The target is ureidoglycolate hydrolase, a bacterial enzyme of purine breakdown. The site consists largely of strands and adjoining loops, offering backbone hydrogen bonds, nonpolar patches and several positive charges.

Target sequence: MYSPGLPIPFYQGSVEEGQNLDFVYNGKAVVRTARISHRSPDITWLERHERMSQIFVGLGSSPFVMVLGKPNHQRGENIPCLEDVKAFRIPAGHGVMIHVGTWHDFPMAFAQRPVTVLTMNSDEVVRALASAESADEMNTGDVYKIDIKKRTGKVLRVPF

Starting minibinder, 68 residues: DEEEEDEEEFKKFGMSIIILNPFLSADDDDDDDEDDELLRRLRRRPDGKWSYSAADLEVPLTIEDDEE

Structure prediction before any mutation:
């Protein structure tokens, strides 16, 4: 855990620093934007990244929902413990940093309220996701993505 | 104490909340959606940090057997 931001002496009268977070990435970092529209409440996919943390920041006035599962990659496990999967609403104007290994899906938008997010990712993850033209499981380019129903026989839903 | 436990809960869960605008006010006109209510739950801690409770942000998630 780290302290509040480190103030810059020359700006103490006009700049209030926020909190610092430890951001991890592999190689080149890529900053992107994406507009997300409402989707099915079913959570088909969860993925994790072992060589980067990942940032999603909501722009504008719309909130978003994140589905997250506790990391288990250091225990050599390749399926999330579904009892350790939770969903959180991220208020408008805020964001989330997803830690290395944390299971997640892409941000979800509420009905009639598309959200634009700023994202920060490693280039290898961006290229791997862009090269996958069909919905399927992945294990390449620091993307490990699985079909939860296929792997566990369970259906995850966030009713909103 | 409870605020520190909630922050550790987010970290144990593998995420950190990015607080971008702690200066949004609940003093605007009427509450017109859940987003305004959540913004009012942003708390200033004794150590000067801003935080949310994990319980305030959590939404329901269900896990059911696949019937197919």
């Amino acid at each position: 855990m780290y302290s509040p931001g480190l103030p810059i002496p020359f700006y103490q009268g006009s700049v209030e620093e926020g909190q610092n977070l430890d951001f991890v990435y592999n190689g080149k970092a890529v900053v992107r934007t994406a507009r997300i529209s409402h989707r099915s409440p079913d959570i088909t996919w969860l993925e994790r990244h072992e060589r980067m943390s990942q940032i999603f920041v909501g722009l504008g006035s719309s909130p978003f929902v994140m589905v997250l599962g506790k990391p288990n990659h250091q225990r050599g496990e390749n399926i999330p413990c579904l009892e350790d999967v939770k969903a959180f609403r991220i208020p408008a104007g805020h964001g989330v940093m997803i830690h290395v290994g944390t299971w997640h899906d892409f941000p979800m938008a509420f009905a009639q309220r598309p959200v634009t997010v700023l994202t920060m990712n490693s280039d290898e993850v961006v290229r791997a996701l862009a090269s996958a033209e069909s919905a399927d499981e992945m294990n390449t380019g620091d993307v490990y993505k699985i079909d939860i129903k296929k792997r566990t026989g369970k259906v995850l839903r966030v009713p909103f | 104490d409870e605020e520190e436990e909630d922050e550790e809960e987010f970290k144990k869960f593998g995420m950190s909340i990015i607080i971008l605008n702690p200066f949004l006010s609940a003093d605007d006109d009427d509450d017109d959606d859940e987003d305004d209510e959540l913004l009012r739950r942003l708390r200033r801690r004794p150590d000067g940090k801003w935080s949310y409770s994990a319980a305030d942000l959590e939404v329901p998630l269900t896990i059911e057997d696949d019937e197919e």

Every structure and outcome here is a computed prediction, with nothing measured in an assay. Each step makes replacements in the incumbent, the best binder so far, and they carry forward only if the variant beats it.

Problem: Are K12W, L39W and A54V together beneficial, detrimental or neutral?

Solution: Neutral, by prediction. The original residues only graze the target, L39 beside its P91, A92 and H94. The variant cannot be placed reliably, so contacts offer no explanation.

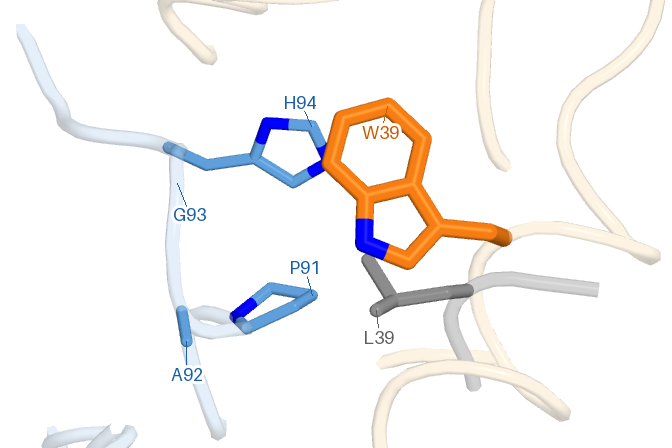
L39W near target P91, A92 and H94, with the old side chain gray, the new orange and target residues blue. Dashes in these pictures mark polar contacts in a single prediction; only those that persist from model to model count as bonds in the text.

Problem: If built, would a variant with F23L, L38K, Y52D and E68P beat the incumbent?

Solution: Probably not; they are predicted to be even. In the incumbent, L38 and Y52 flank target P91, and Y52 hydrogen-bonds to target H94. Where their replacements sit is uncertain.

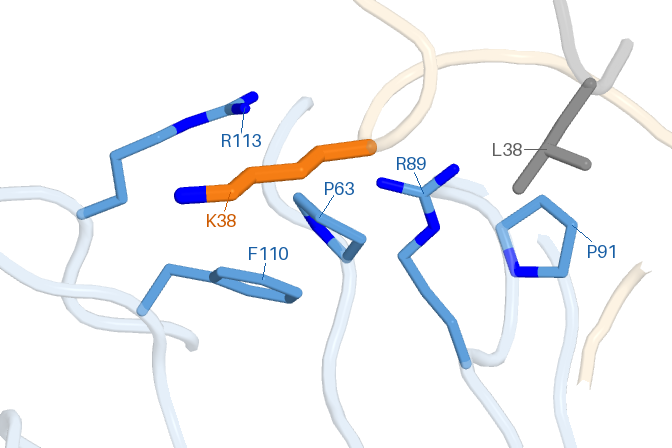
L38K, laid onto the earlier pose, near target P63, R89 and P91.

Problem: How do K12D, M15Y and S16W affect the binder?

Solution: It is expected to match the incumbent. The pose shifts: W16 takes over M15's contacts with target L68, F88 and V96, Y15 reaches target K70 and P71, and D12 hydrogen-bonds to target H99. Packing lost by binder F10 and F13 may offset these gains.

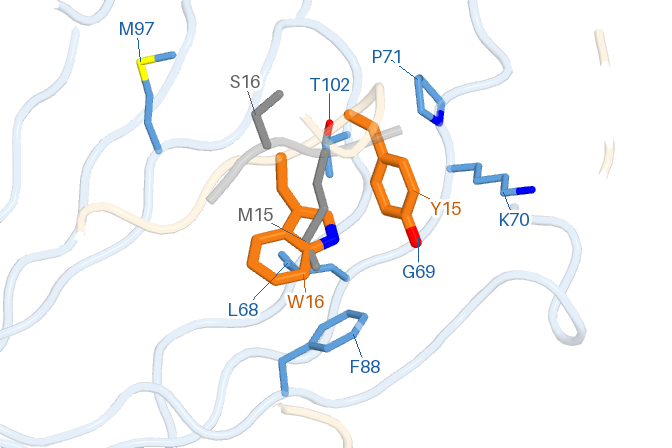
M15Y and S16W near target L68, K70 and F88, with the old binder laid onto the new pose.

Problem: Do R44E and D65E help, hurt or make no difference?

Solution: They make no clear predicted difference. E65, in the last strand, retains the negative charge and the salt bridge to target K154, while R44 has little contact to lose.

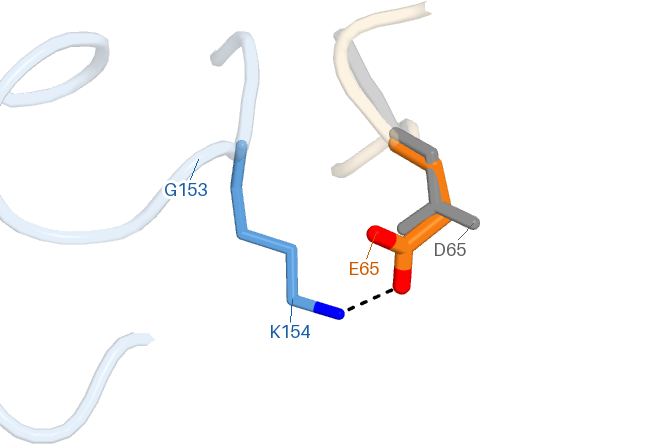
D65E beside target G153 and K154.

Problem: Would D35N, P60K and I63V together outdo the incumbent?

Solution: Most likely, the prediction says, so all three carry forward. In the second helix, N35 trades a salt bridge with target R113 for packing against target S61, P91 and A92 and a hydrogen bond to that alanine's backbone. An amide can donate such a bond where a carboxylate cannot, which may explain the gain, though no replacement is tested alone. K60 remains peripheral, and V63 loses target L82.

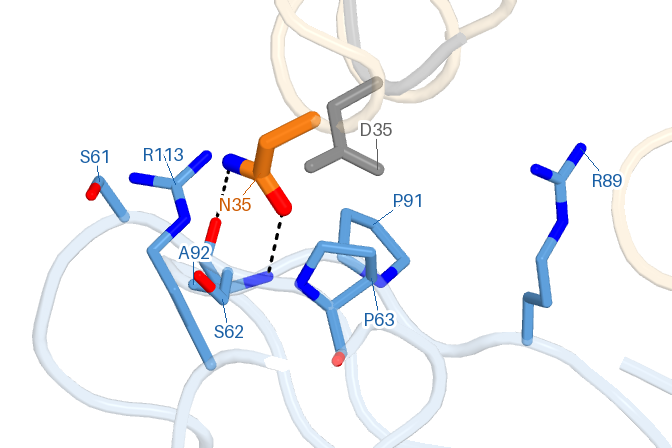
D35N among target S61, P63, A92 and R113.

Problem: How does the binder fare with F13K, I17M and D33E?

Solution: It is predicted to underperform the incumbent. F13, in the first helix, lies against target K70, K86 and F88, where another lysine might be repelled. Without a dependable pose, that remains conjecture.

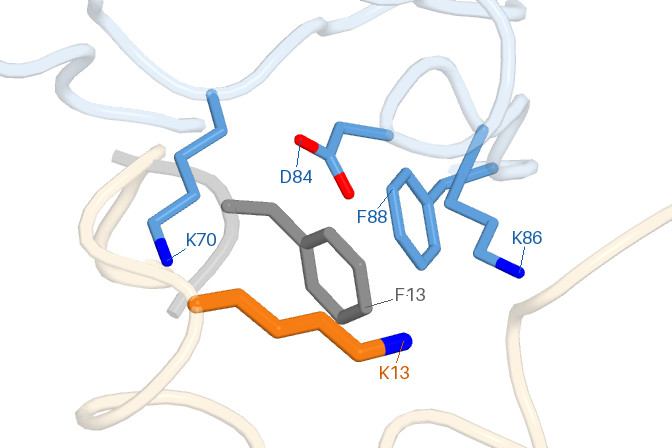
F13K near target K70, K86 and F88.

Problem: Which label fits F13V, L20Q and E64D: beneficial, detrimental or neutral?

Solution: Neutral, as modelled. V13 still touches target K86 and F88. Polar Q20 keeps its backbone bond to target H94 but loses leucine's packing, perhaps balanced by D64's new salt bridge to target R157.

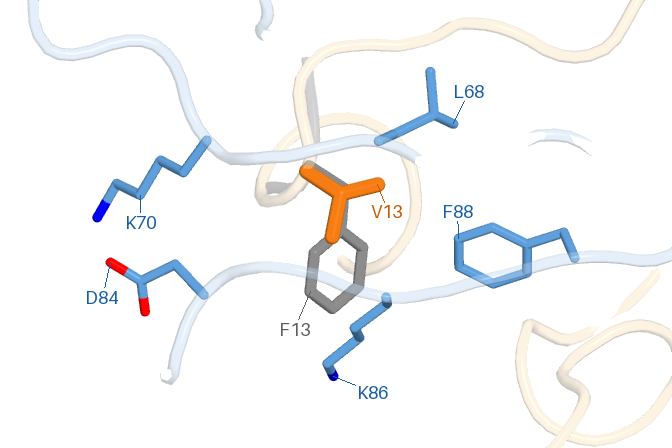
F13V near target K70, K86 and F88.

Problem: Would a binder carrying E7I and E64Q surpass the incumbent?

Solution: Probably not; a tie is predicted. I7 picks up target Y2 to no evident benefit. Q64 preserves the backbone pairing with target V155, which needs no particular side chain.

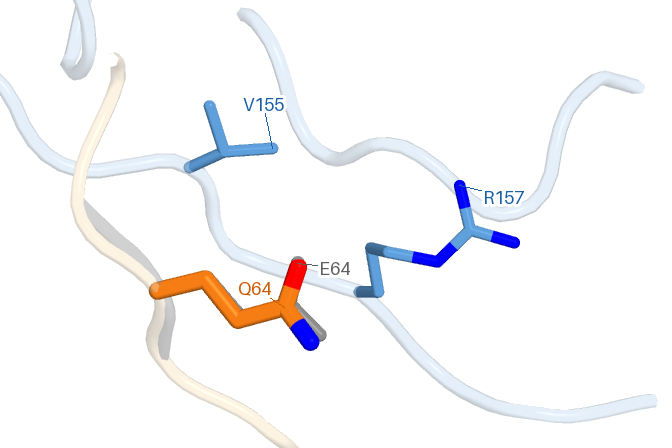
E64Q beside target V155 and R157.

Problem: What do M15I and I18L do for the binder?

Solution: It is expected to outperform the incumbent, and both stay. In the first strand, I15 keeps target L68 and V96 but leaves F88, while L18 retains the same target neighbours, including L21, I55 and V96. Better nonpolar fit is plausible, but the contacts do not show why.

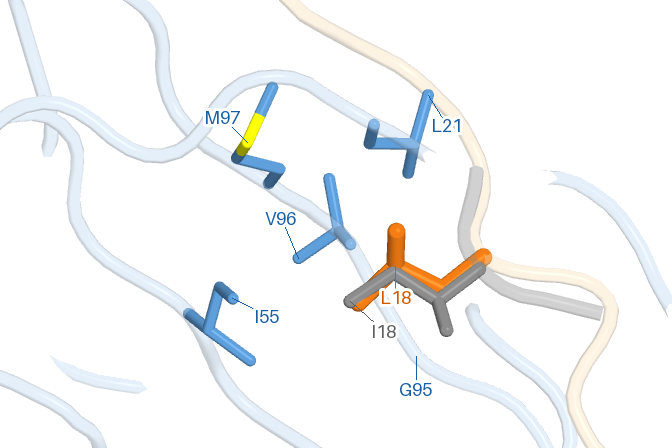
I18L among target L21, I55 and V96.

Problem: Are I15F, L20F and L57F a gain, a loss or neither?

Solution: A large predicted loss. In the incumbent, I15 meets target L68 and V96, L20 meets target V57 and H94, and L57 meets target F88 and P91. Aromatic rings may overcrowd some of these spots, although no trustworthy pose emerges to check.

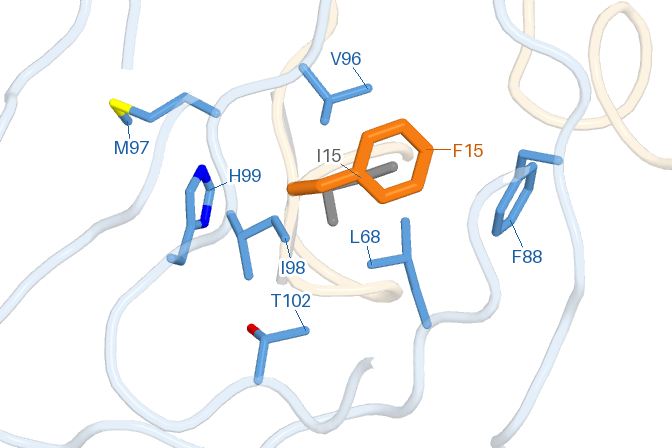
I15F among target L68, F88 and V96.

Problem: If made, would a variant with F13M, W50Y, V59I and T62V overtake the incumbent?

Solution: Yes, by prediction, and it becomes the incumbent. Flexible M13 adds target L68, G69 and F88 to its contacts. I59, a loop residue now one carbon larger, adds target V65, F88 and V158. Y50 is marginal, and V62 behaves like the threonine it replaces. Fuller packing at 13 and 59 is the likely reason, though the credit belongs to the set.

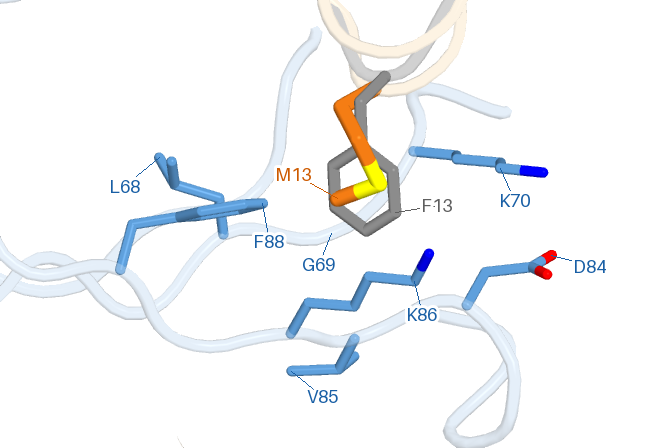
F13M among target L68, K70, K86 and F88.

Problem: How does a binder with I17R, L20V, A54M and I59A compare?

Solution: It is predicted to trail the incumbent badly. Small A59 no longer reaches target V65 or V158, and R17 loses a backbone bond to target M1. These losses may outweigh M54's new packing against target K86 and F88.

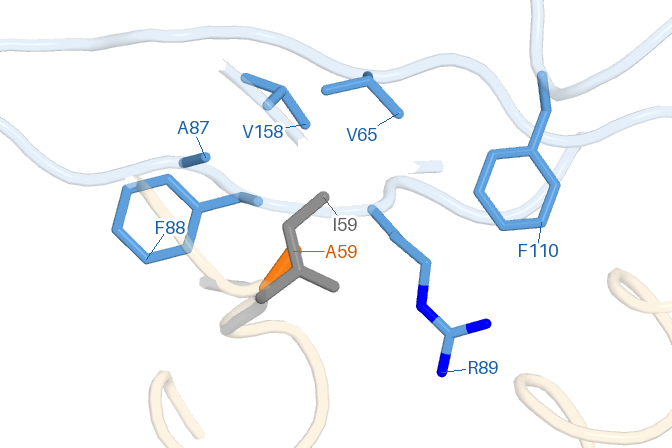
I59A near target V65, F88 and V158.

Problem: Would you call E3A, D47N and K49R beneficial, detrimental or neutral?

Solution: Beneficial, as computed, and all are kept. None of the new residues touches the target consistently, and R49 gives up target S3, so the contacts leave this gain unexplained.

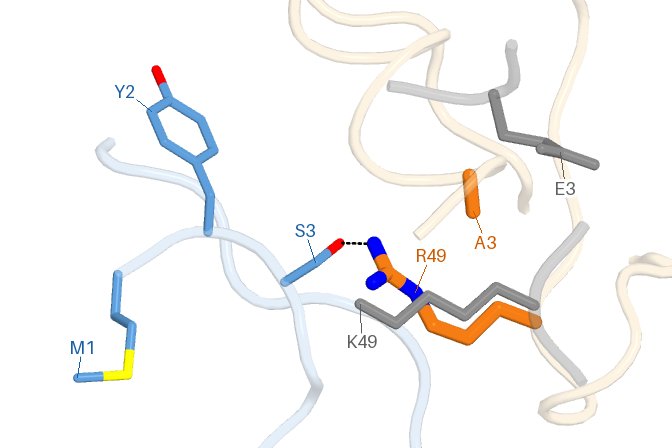
K49R and E3A with target M1, Y2 and S3.

Problem: Would I15M, N35D, I59V and V62T yield a better binder than the incumbent?

Solution: Probably not; it is predicted to fall far short. All four restore starting residues. D35 regains the bridge to target R113 but forfeits the amide's packing and hydrogen bond, while V59 loses target V65, F88 and V158. Either could contribute, as could the other two reversions.

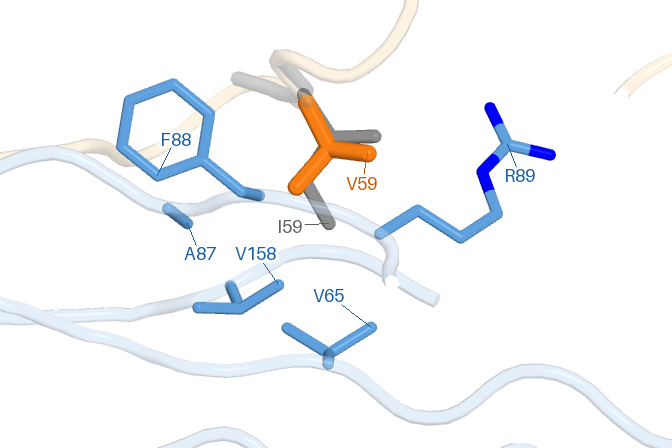
I59V near target V65, F88 and V158.

Problem: What is the effect of N35F, G48H and I59V?

Solution: The variant is expected to underperform severely. F35 only brushes the target, V59 again loses reach, and binder E34 loses its salt bridge to target R89. H48 makes little contact. Together with the previous step, this points to positions 35 and 59 without separating them.

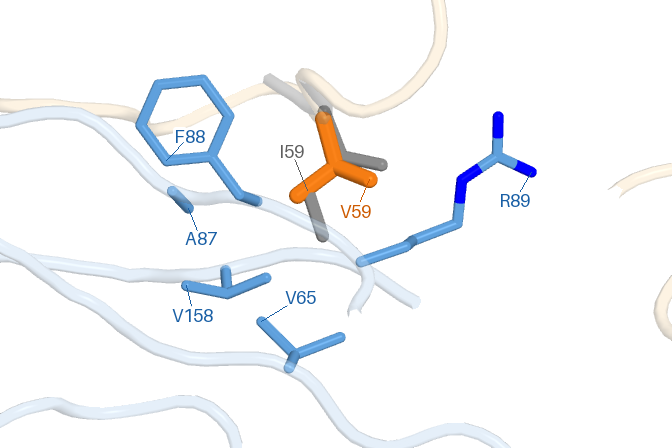
I59V beside target A87, F88 and R89.

Problem: Are M13E, N21S and D66W helpful, harmful or neutral?

Solution: Very harmful, by prediction. E13 forms a salt bridge with target K86 but abandons target L68, K70 and F88. W66 loses the bridge to target K149, while S21 settles against target H94. The new contacts apparently cannot repay those lost.

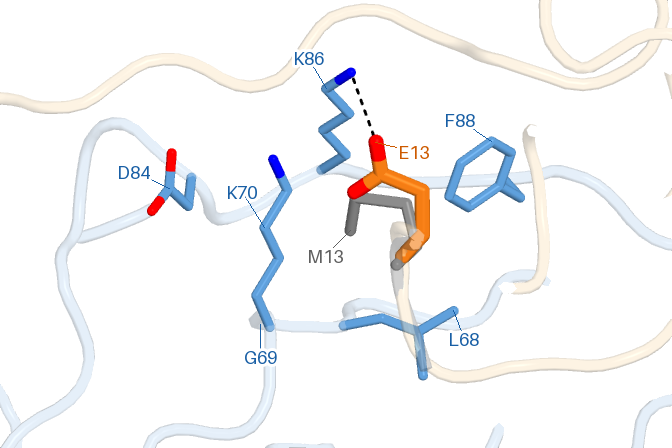
M13E among target L68, K70, K86 and F88.

Problem: Assuming it were built, would a variant with I17T, L20I, F23L and E64Q win?

Solution: Probably not; it is expected to fall short. I20 keeps leucine's contacts, and T17 gains a backbone hydrogen bond with target Y2. Q64 exchanges a salt bridge to target R157 for a hydrogen bond, but E64Q also appears in an earlier tie, so the cause is unclear.

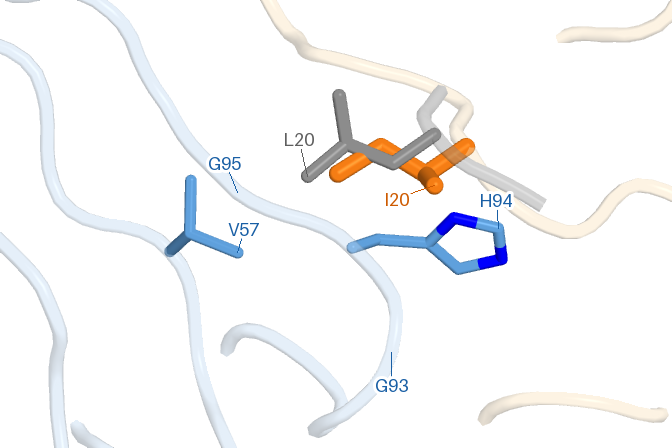
L20I near target V57, G93 and H94.

Problem: How do K11R, F23D, D36A and A54L change the binder's standing?

Solution: It is predicted to outperform the incumbent, and all four are retained. The longer L54 rests against target F88, which alanine only skims, and binder E58 gains a salt bridge to target K86. These may account for the gain, although R11, D23 and A36, with little or no contact, could act indirectly.

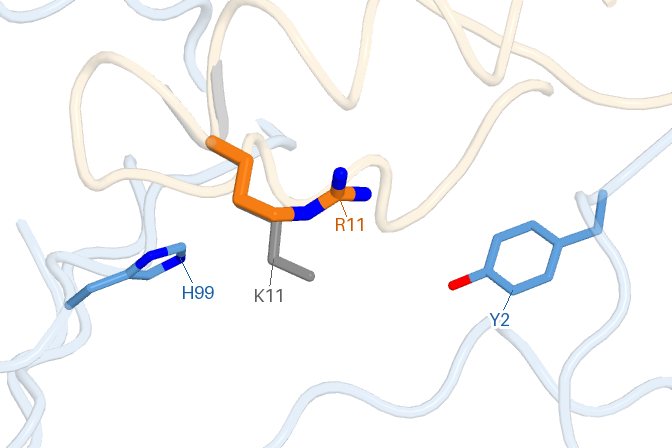
K11R near target Y2 and H99.

That variant is the best overall, with predicted binding far better than the starting design's.

Final sequence: DEAEEDEEEFRKMGISILILNPDLSADDDDDDDENAELLRRLRRRPNGRYSYSLADLEIKLVVEDDEE

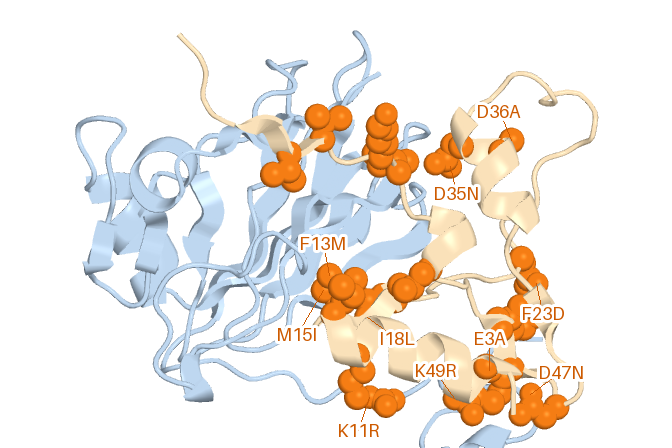
The final complex, target pale blue and binder pale orange, with side chains that differ from the start as orange spheres.

What, then, does this target want? The predictions favor a framework of backbone hydrogen bonds: binder G14, S16 and L18 pair with target H99, M97 and G95; binder L57 and I59 with target R89 and A87; and binder V62, E64 and D66 with target R157, V155 and G153.

On that framework they favor nonpolar binder side chains of the right reach: methionine at 13, isoleucine at 15 and 59, and leucine at 18, 20, 54 and 57, several of them surrounding target F88. The preferred design also has a neutral hydrogen-bond donor at 35, and acids at 34, 58, 65 and 66 facing target R89, K86, K154 and K149.

They disfavor binders with a charge at 13, a smaller residue at 59, aspartate or phenylalanine at 35, or phenylalanines at 15, 20 and 57 together. Because every step combines replacements, each preference at a single position remains an inference.